# Fitting a nanobody to a RelE-family toxin

A surface that mixes charged and nonpolar groups poses an awkward problem for a binder. Burying nonpolar atoms is favorable, but every polar group covered along with them gives up its water and needs a new partner. The site here, on a RelE-family toxin from Lactobacillales, was such a surface, with lysines, arginines and aspartates lying among methionine, valine and tryptophan.

Target sequence: MEKPEFETYKRPNGHDEFDEWLQQLPIKDRAKLLQVITDTQDQGLLVAQRMTWVKKIASAKNVYELRSKVSSNIQRALYFHVKGPNVAVKFN

Starting nanobody (VHH): QVQLVESGGGLVQAGGSLRLSCAASGFTFRFNPMAWYRQAPGKEREWVAAIDPDGDDTKYADSVKGRFTISRDNAKNTVYLQMNSLKPEDTAVYYCYVYRSRDYWGQGTQVTVSA

The predicted pose of the binder on its target:
């Protein structure tokens, strides 16, 4: 089973909007989101979908949501597939 | 340490109902999705159902959709599996499960469905 690899989209000038957003999250929210990303890379997308870590967005082709929760805060990161065996993540 | 303790298994006639419980400790239960798996004799362990931390998103194996309902009570650190319209093929050991950097399993509870 191929394991996904998540990456962020960087603008041509090197600006990384996801990384900037990530750094602005409270420490616990950031840690939980990174944990879910790491677990998804380790376990694969089938397991991640079964365990509700990710879900397909029904209204859009090739758009998925990775979700994490700490307390009452829910973080949602959208991603899409860009290459054959690898998965790239673009967060909004 | 993570502990998962299942209860509520037993013998039930086909068409009957049973409610399984899994008491969890040793981790922050409300932040973690939970799942149920089952294993019949001579078969591999199979995924049955999962529930997100808030209980808003649930997933089911096709073989149990419409008959089983997963739920959770975060105040009691407990996940449940309500099993209705039971069939002999539902006979298995049922395991509570969480993934936190590795797999954690309960000891399991036996469900036996007689014809």
């Amino acid at each position: 089973m191929e394991k996904p690899e998540f990456e962020t989209y960087k603008r041509p000038n090197g600006h990384d909007e996801f990384d900037e957003w990530l750094q602005q999250l409270p420490i616990k929210d950031r840690a939980k989101l990174l944990q879910v990303i790491t677990d998804t890379q380790d376990q694969g997308l089938l397991v991640a979908q079964r365990m509700t870590w990710v879900k397909k967005i029904a209204s859009a082709k090739n758009v998925y949501e990775l979700r994490s929760k700490v307390s009452s805060n829910i973080q949602r990161a959208l991603y899409f597939h860009v290459k054959g065996p690898n998965v790239a993540v673009k967060f909004n | 340490q993570v502990q998962l303790v299942e209860s509520g298994g037993g013998l039930v006639q086909a068409g009957g109902s049973l409610r399984l419980s899994c008491a969890a400790s040793g981790f922050t239960f409300r932040f973690n999705p939970m799942a149920w798996y089952r294993q019949a004799p001579g078969k591999e362990r199979e995924w049955v159902a999962a529930i997100d931390p808030d209980g808003d998103d649930t997933k089911y194996a096709d073989s149990v959709k419409g008959r089983f309902t997963i739920s959770r009570d975060n105040a009691k650190n407990t996940v449940y599996l309500q099993m209705n319209s039971l069939k002999p093929e539902d006979t298995a050991v049922y395991y509570c499960y969480v993934y936190r950097s590795r797999d954690y399993w309960g000891q399991g509870t036996q469900v036996t469905v007689s014809a």

All structures and binding outcomes below were computed, and none was measured. Residues are numbered sequentially along each chain, not by an antibody convention. A script chose the swaps, making each candidate from the current lead, the best design up to that point. Swaps always refer to the nanobody.

## F31Y and S101G

By the model's reckoning, the candidate with F31Y in CDR1 and S101G in CDR3 was a stronger binder than the starting design. The start had no reliable placement on the target. Now Y31 lay against target V70 and S71, hydrogen bonding to both the backbone and side chain of S71, while G101 made no consistent contact. Tyrosine adds a polar tip to the phenylalanine ring, which plausibly suited this loop, although the glycine may also have helped. This became the current lead.

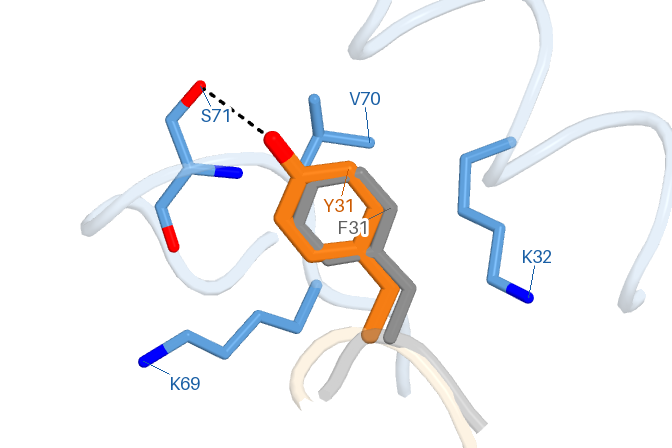
F31Y near target K32, K69, V70 and S71, with the old side chain gray, the new one orange and target residues blue. Here and below, any dashes link polar atoms that lie close in one sampled model; the discussion ignores those that don't recur across predictions.

## D54G

The predicted outcome of D54G, in CDR2, was a less stable complex. D54 had rested against target K69 and formed a salt bridge with it. Glycine has no side chain to do either job, and the model could no longer place the binder confidently. Losing the charge pair was a likely cause, perhaps along with a floppier loop. The swap was dropped.

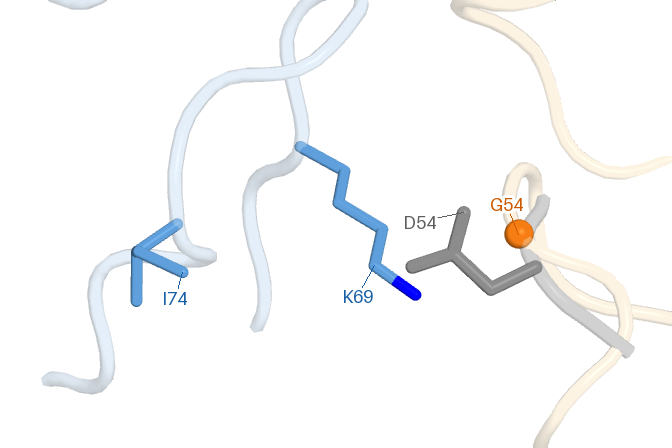
D54G near target K69 and I74.

## D52M and D57E

With D52M and D57E, both in CDR2, affinity was estimated to be far lower than that of the current lead. Both aspartates had touched target T52, and D52 had formed a salt bridge with target R67. The candidate had no dependable pose. The longer methionine may have fitted poorly in this polar spot, but the two effects could not be separated. Neither swap was kept.

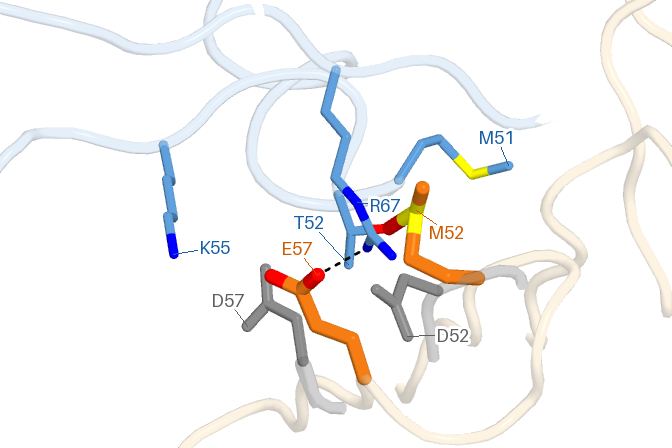
D52M and D57E near target M51, T52, K55 and R67.

## N32K and D54E

Once N32K in CDR1 and D54E in CDR2 were introduced, the modelled interaction weakened. Binder N32 had hydrogen bonded to target K32, so a lysine there may have set two positive charges against each other. Glutamate kept the charge that D54 had offered target K69 but moved it one carbon farther out. No convincing pose emerged to distinguish these explanations, and the current lead stood.

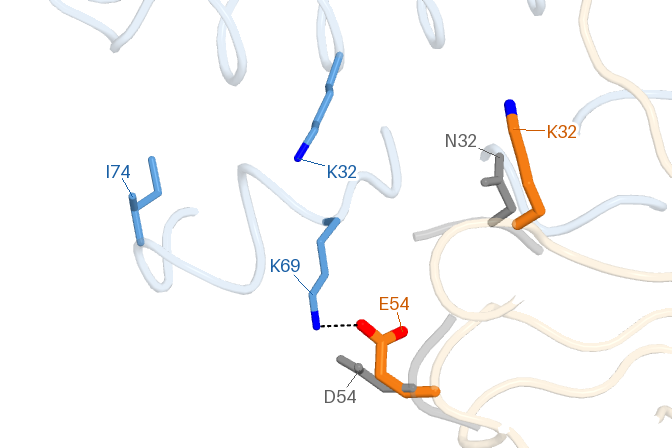
N32K and D54E near target K32, K69 and I74.

## Y97L

With Y97L in CDR3, the binder's predicted hold on the target was about the same. Leucine leaned on target M51 just as tyrosine had. Methionine is flexible and nonpolar, so either a ring or a branched hydrocarbon apparently served as its partner. The current lead retained Y97.

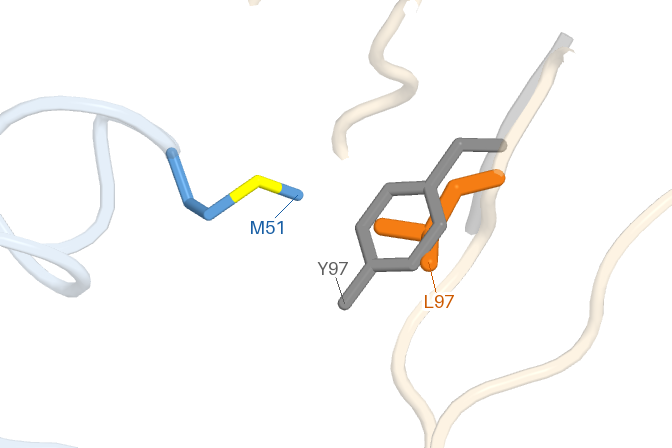
Y97L beside target M51.

## A50Y, D57E, K59Y and Y97D

With A50Y, D57E and K59Y in CDR2 and Y97D in CDR3, the computed complex seemed far more loosely bound. A50 and K59 had only grazed the target around R50 and T52, D57 had touched target T52, and Y97 had covered target M51. No reliable pose survived. Tyrosine may have been too bulky at position 50, and aspartate is a poor partner for methionine, but neither was tested alone. All four were discarded.

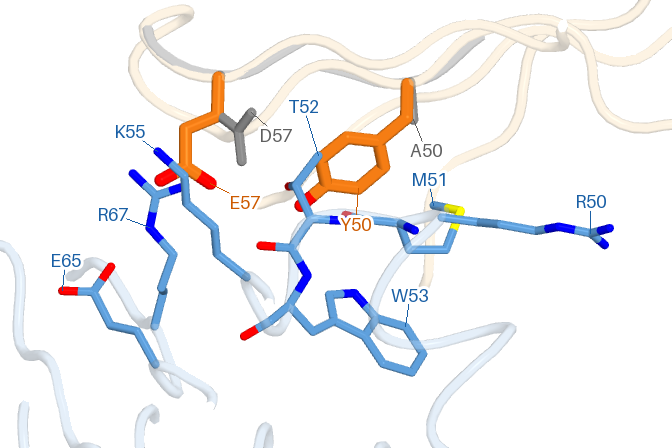
A50Y and D57E, laid onto the earlier design's pose, near target R50, M51, T52, W53 and R67.

## Y31R and Y97R

The model judged the candidate with Y31R in CDR1 and Y97R in CDR3 a much weaker binder. Y31 had engaged target V70 and S71, and Y97 had met target M51. With arginines in their place, the binder had no settled position. One charge would have sat near target K69 and the other against a nonpolar side chain, and either could have been costly. The current lead stayed.

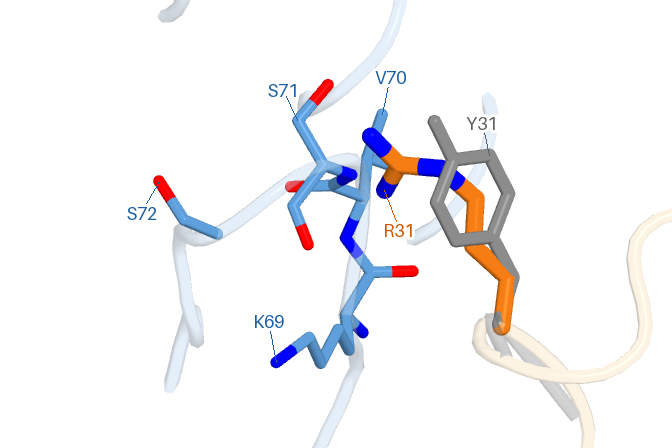
Y31R, laid onto the earlier design's pose, near target K69, V70, S71 and S72.

## R30D

R30D, in CDR1, was predicted to stabilize the complex. Arginine had only brushed target K69, whereas D30 hydrogen bonded to it through the binder's backbone. No salt bridge appeared, so the gain may have come from removing repulsion near the lysine and letting the loop settle. Since this swap came alone, the improvement could be assigned to it, and it entered the current lead.

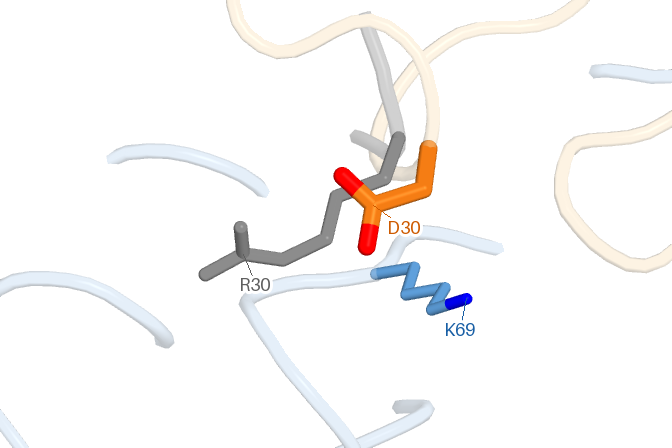
R30D beside target K69.

## N32E, A35F, D57H and Y99F

Estimated affinity was far lower with N32E and A35F in CDR1, D57H in CDR2 and Y99F in CDR3. In the current lead, N32 bonded to target K32, A35 touched target M51, and D57 paired with target R67. Y99 lay across target D39, Q43 and W53, hydrogen bonding to Q43. The candidate could not be placed with confidence. Crowding at 35 or the lost acid at 57 were possible causes among several, and nothing was carried forward.

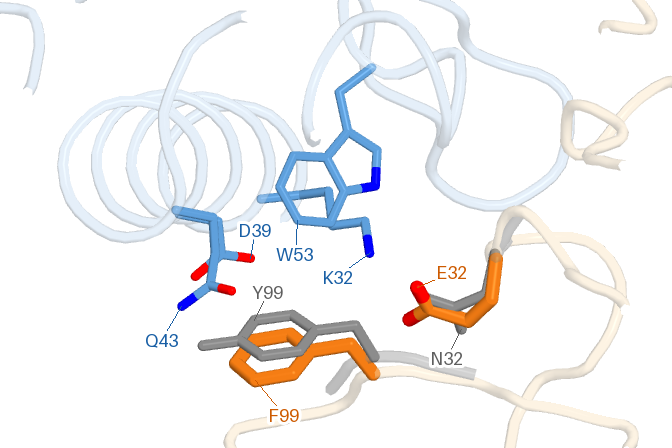
N32E and Y99F, laid onto the earlier design's pose, near target K32, D39, Q43 and W53.

## D30Y and N32Y

Once D30Y and N32Y were introduced into CDR1, the predicted interaction weakened sharply. Y30 packed against target S71 and Y32 against target K32, but the hydrogen bonds from D30 to target K69 and from N32 to target K32 disappeared. The unchanged Y31 also lost its bond to the backbone of target S71. Added bulk apparently did not repay the disturbed polar contacts, and both swaps were dropped.

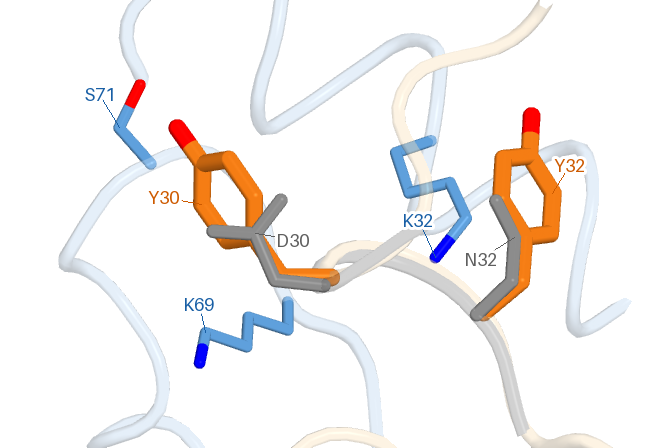
D30Y and N32Y near target K32, K69 and S71.

## D30R and Y31F

With D30R and Y31F, which restored the starting CDR1, the modelled hold loosened greatly. R30 again only skimmed target K69. F31 still covered target V70 and S71 but lacked the bond to the S71 backbone, and binder A50 lost its packing on target M51. The arginine undid a predicted gain, so the phenylalanine's share of the loss was uncertain. The current lead was retained.

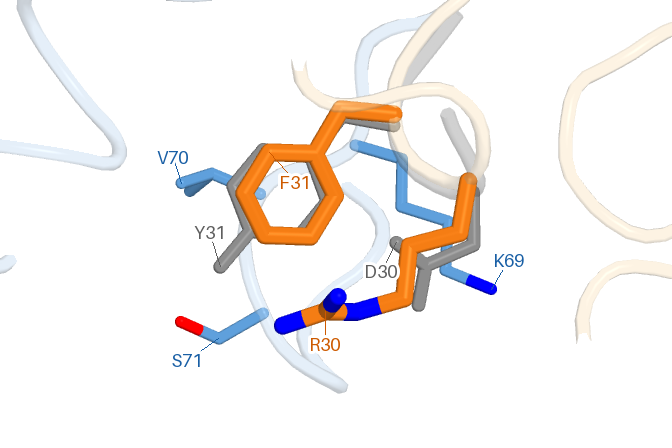
D30R and Y31F near target K69, V70 and S71.

## D52E and D54L

With D52E and D54L in CDR2, the complex seemed much more loosely bound in the model, and the pose became uncertain. D52 had touched target T52, and D54 had paired with target K69. Leucine cannot form that salt bridge, while glutamate, like methionine earlier, may have been too long at 52. Neither was adopted.

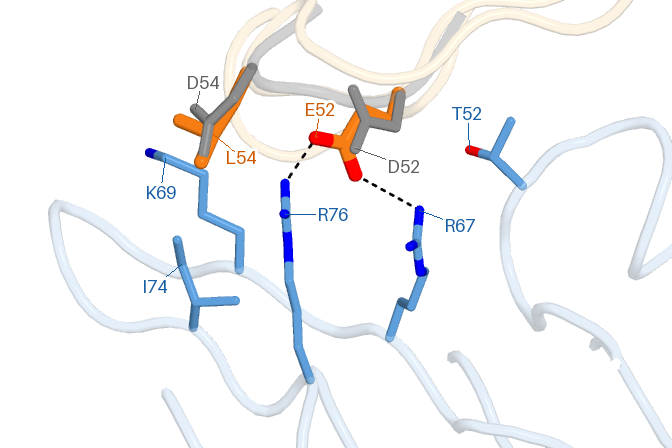
D52E and D54L near target T52, R67, K69, I74 and R76.

## D52N and Y99R

By the model's reckoning, D52N in CDR2 with Y99R in CDR3 made a stronger binder. N52, about the size of aspartate, stayed against target T52. R99 kept the packing on target D39, Q43 and W53, and traded the hydrogen bond to Q43 for salt bridges with target D39 and D42. The backbone of binder G101 also bonded to D39, although D30 lost its bond to target K69 and D54 its packing there. Better pairing with the acidic patch plausibly outweighed those losses, but neither swap was isolated. Both joined the current lead.

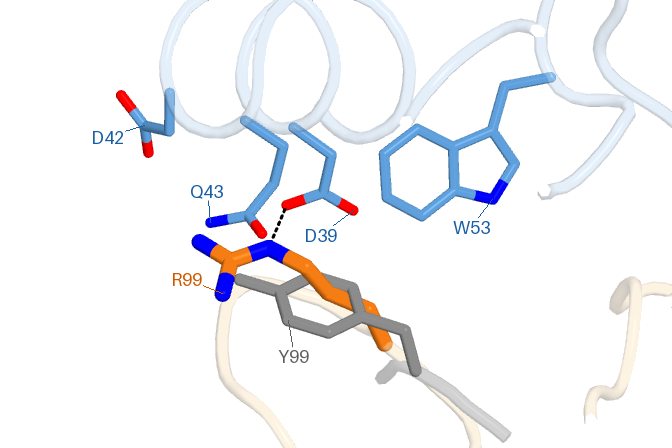
Y99R near target D39, D42, Q43 and W53.

## A35G, I51L, D57E and R99H

Together, A35G in CDR1, I51L and D57E in CDR2, and R99H in CDR3 were predicted to stabilize the complex. G35 only grazed target M51, where alanine had packed, and L51 stayed as marginal to target T52 as isoleucine had been. D57 had by now scarcely reached T52, whereas the longer E57 packed on it and formed a salt bridge with target R67.

H99 exchanged arginine's salt bridges for a hydrogen bond to target D39, keeping the same packing, and binder D54 rested on target K69 again. No single swap could be credited, but all four entered the current lead. D57E had appeared in two unfavorable combinations, a reminder that a group's result is no verdict on each member.

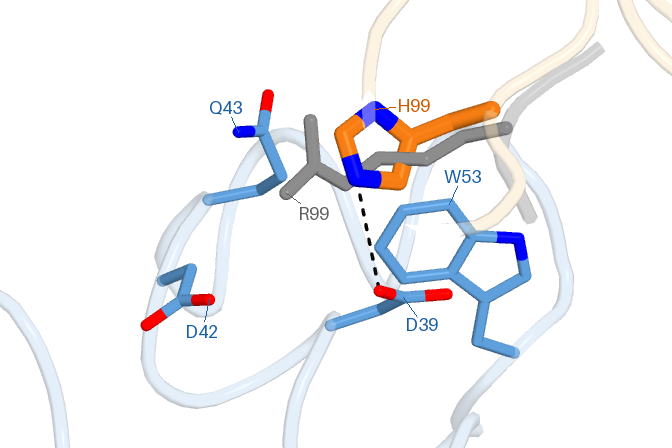
R99H near target D39, D42, Q43 and W53.

## Y31F, P33L, A50H and D103E

Affinity was estimated to be far lower with Y31F and P33L in CDR1, A50H in CDR2 and D103E in CDR3. Y31 had spanned target K69, V70 and S71, P33 had sat on target W53, and A50 on target M51. D103 had hardly reached target Q43. No trustworthy pose remained. Larger side chains at 33 and 50 may have disrupted the fit against the nonpolar patch. The set was discarded.

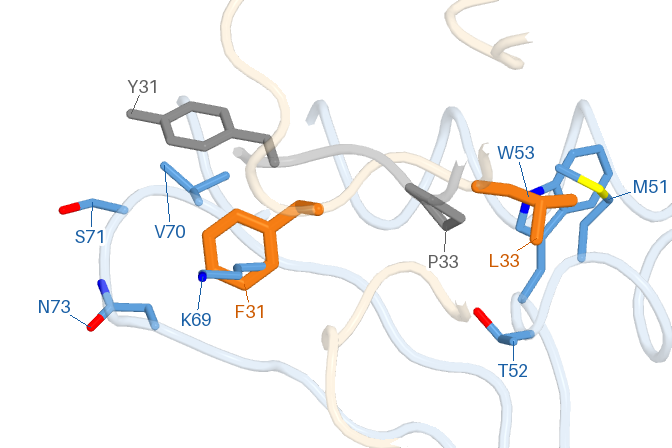
Y31F and P33L, laid onto the earlier design's pose, near target W53, K69, V70 and S71.

## A50M and K59S

Once A50M and K59S were introduced into CDR2, the computed interaction weakened greatly. M50 touched target R50 as well as M51. Where K59 had made only glancing contact, S59 hydrogen bonded to the backbone of target R50 and packed on M51. These new contacts alone did not explain the loss, but they belonged to a different pose, perhaps forced by the larger residue at 50. The current lead stood.

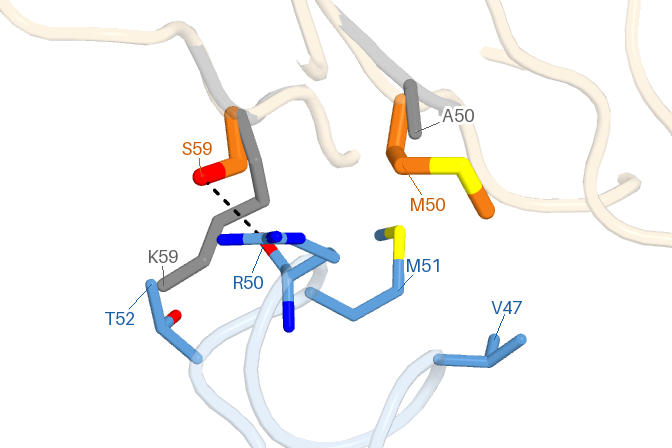
A50M and K59S near target V47, R50, M51 and T52, with the old binder laid onto the new pose.

## Y31G

With Y31G in CDR1, the predicted hold was roughly unchanged. Glycine kept the backbone hydrogen bond to target K32 but gave up the packing on target K69, V70 and S71 and the bond to the S71 backbone. The contacts did not explain why this cost so little, and the result cautioned against treating the tyrosine as essential. The current lead kept Y31.

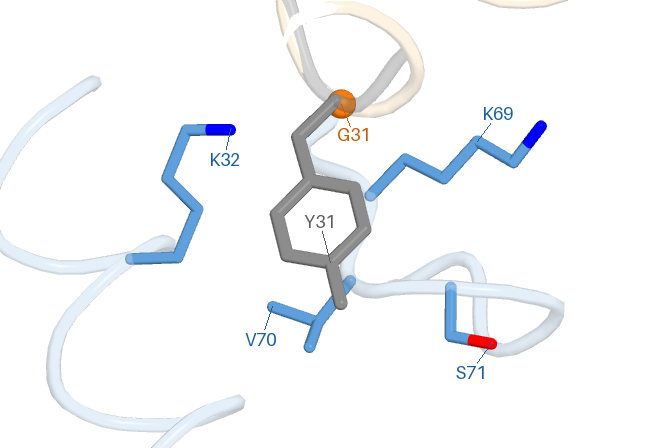
Y31G near target K32, K69, V70 and S71.

## The overall best design

The best design carried R30D, F31Y, A35G, I51L, D52N, D57E, Y99H and S101G relative to the start. It was predicted to bind far better, with moderate confidence in the modelled interface.

Final sequence: QVQLVESGGGLVQAGGSLRLSCAASGFTFDYNPMGWYRQAPGKEREWVAALNPDGDETKYADSVKGRFTISRDNAKNTVYLQMNSLKPEDTAVYYCYVHRGRDYWGQGTQVTVSA

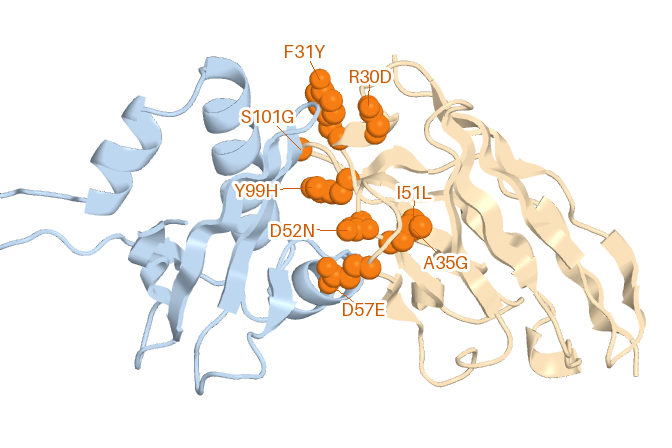
The whole final complex, with the target pale blue, the binder pale orange and side chains that differ from the start as orange spheres.

## What this target wants from a binder

The predictions favored acidic side chains facing the target's basic residues: binder D54 at K69, E57 at R67, and aspartate over arginine at 30. Every candidate that replaced D54 fared worse, even with glutamate, though only glycine was tested alone. At the target's acidic patch, arginine or histidine at 99 featured in the improved designs, with the backbone of binder G101 also bonding to D39.

Between these regions, the predictions favored a close nonpolar fit: binder P33 on target W53, framework W47 on target R50, and A50 with tyrosine or leucine at 97 on target M51. Short polar residues appeared to suit 32 and 52. Binder P53 and Y31 lined the target around K69, although glycine served about as well at 31.

The predictions argued against positive charge at 30 to 32, any charge at 97, bulk at 33, 35 or 50, and long side chains at 52. Most of these warnings came from combined swaps and remain tentative.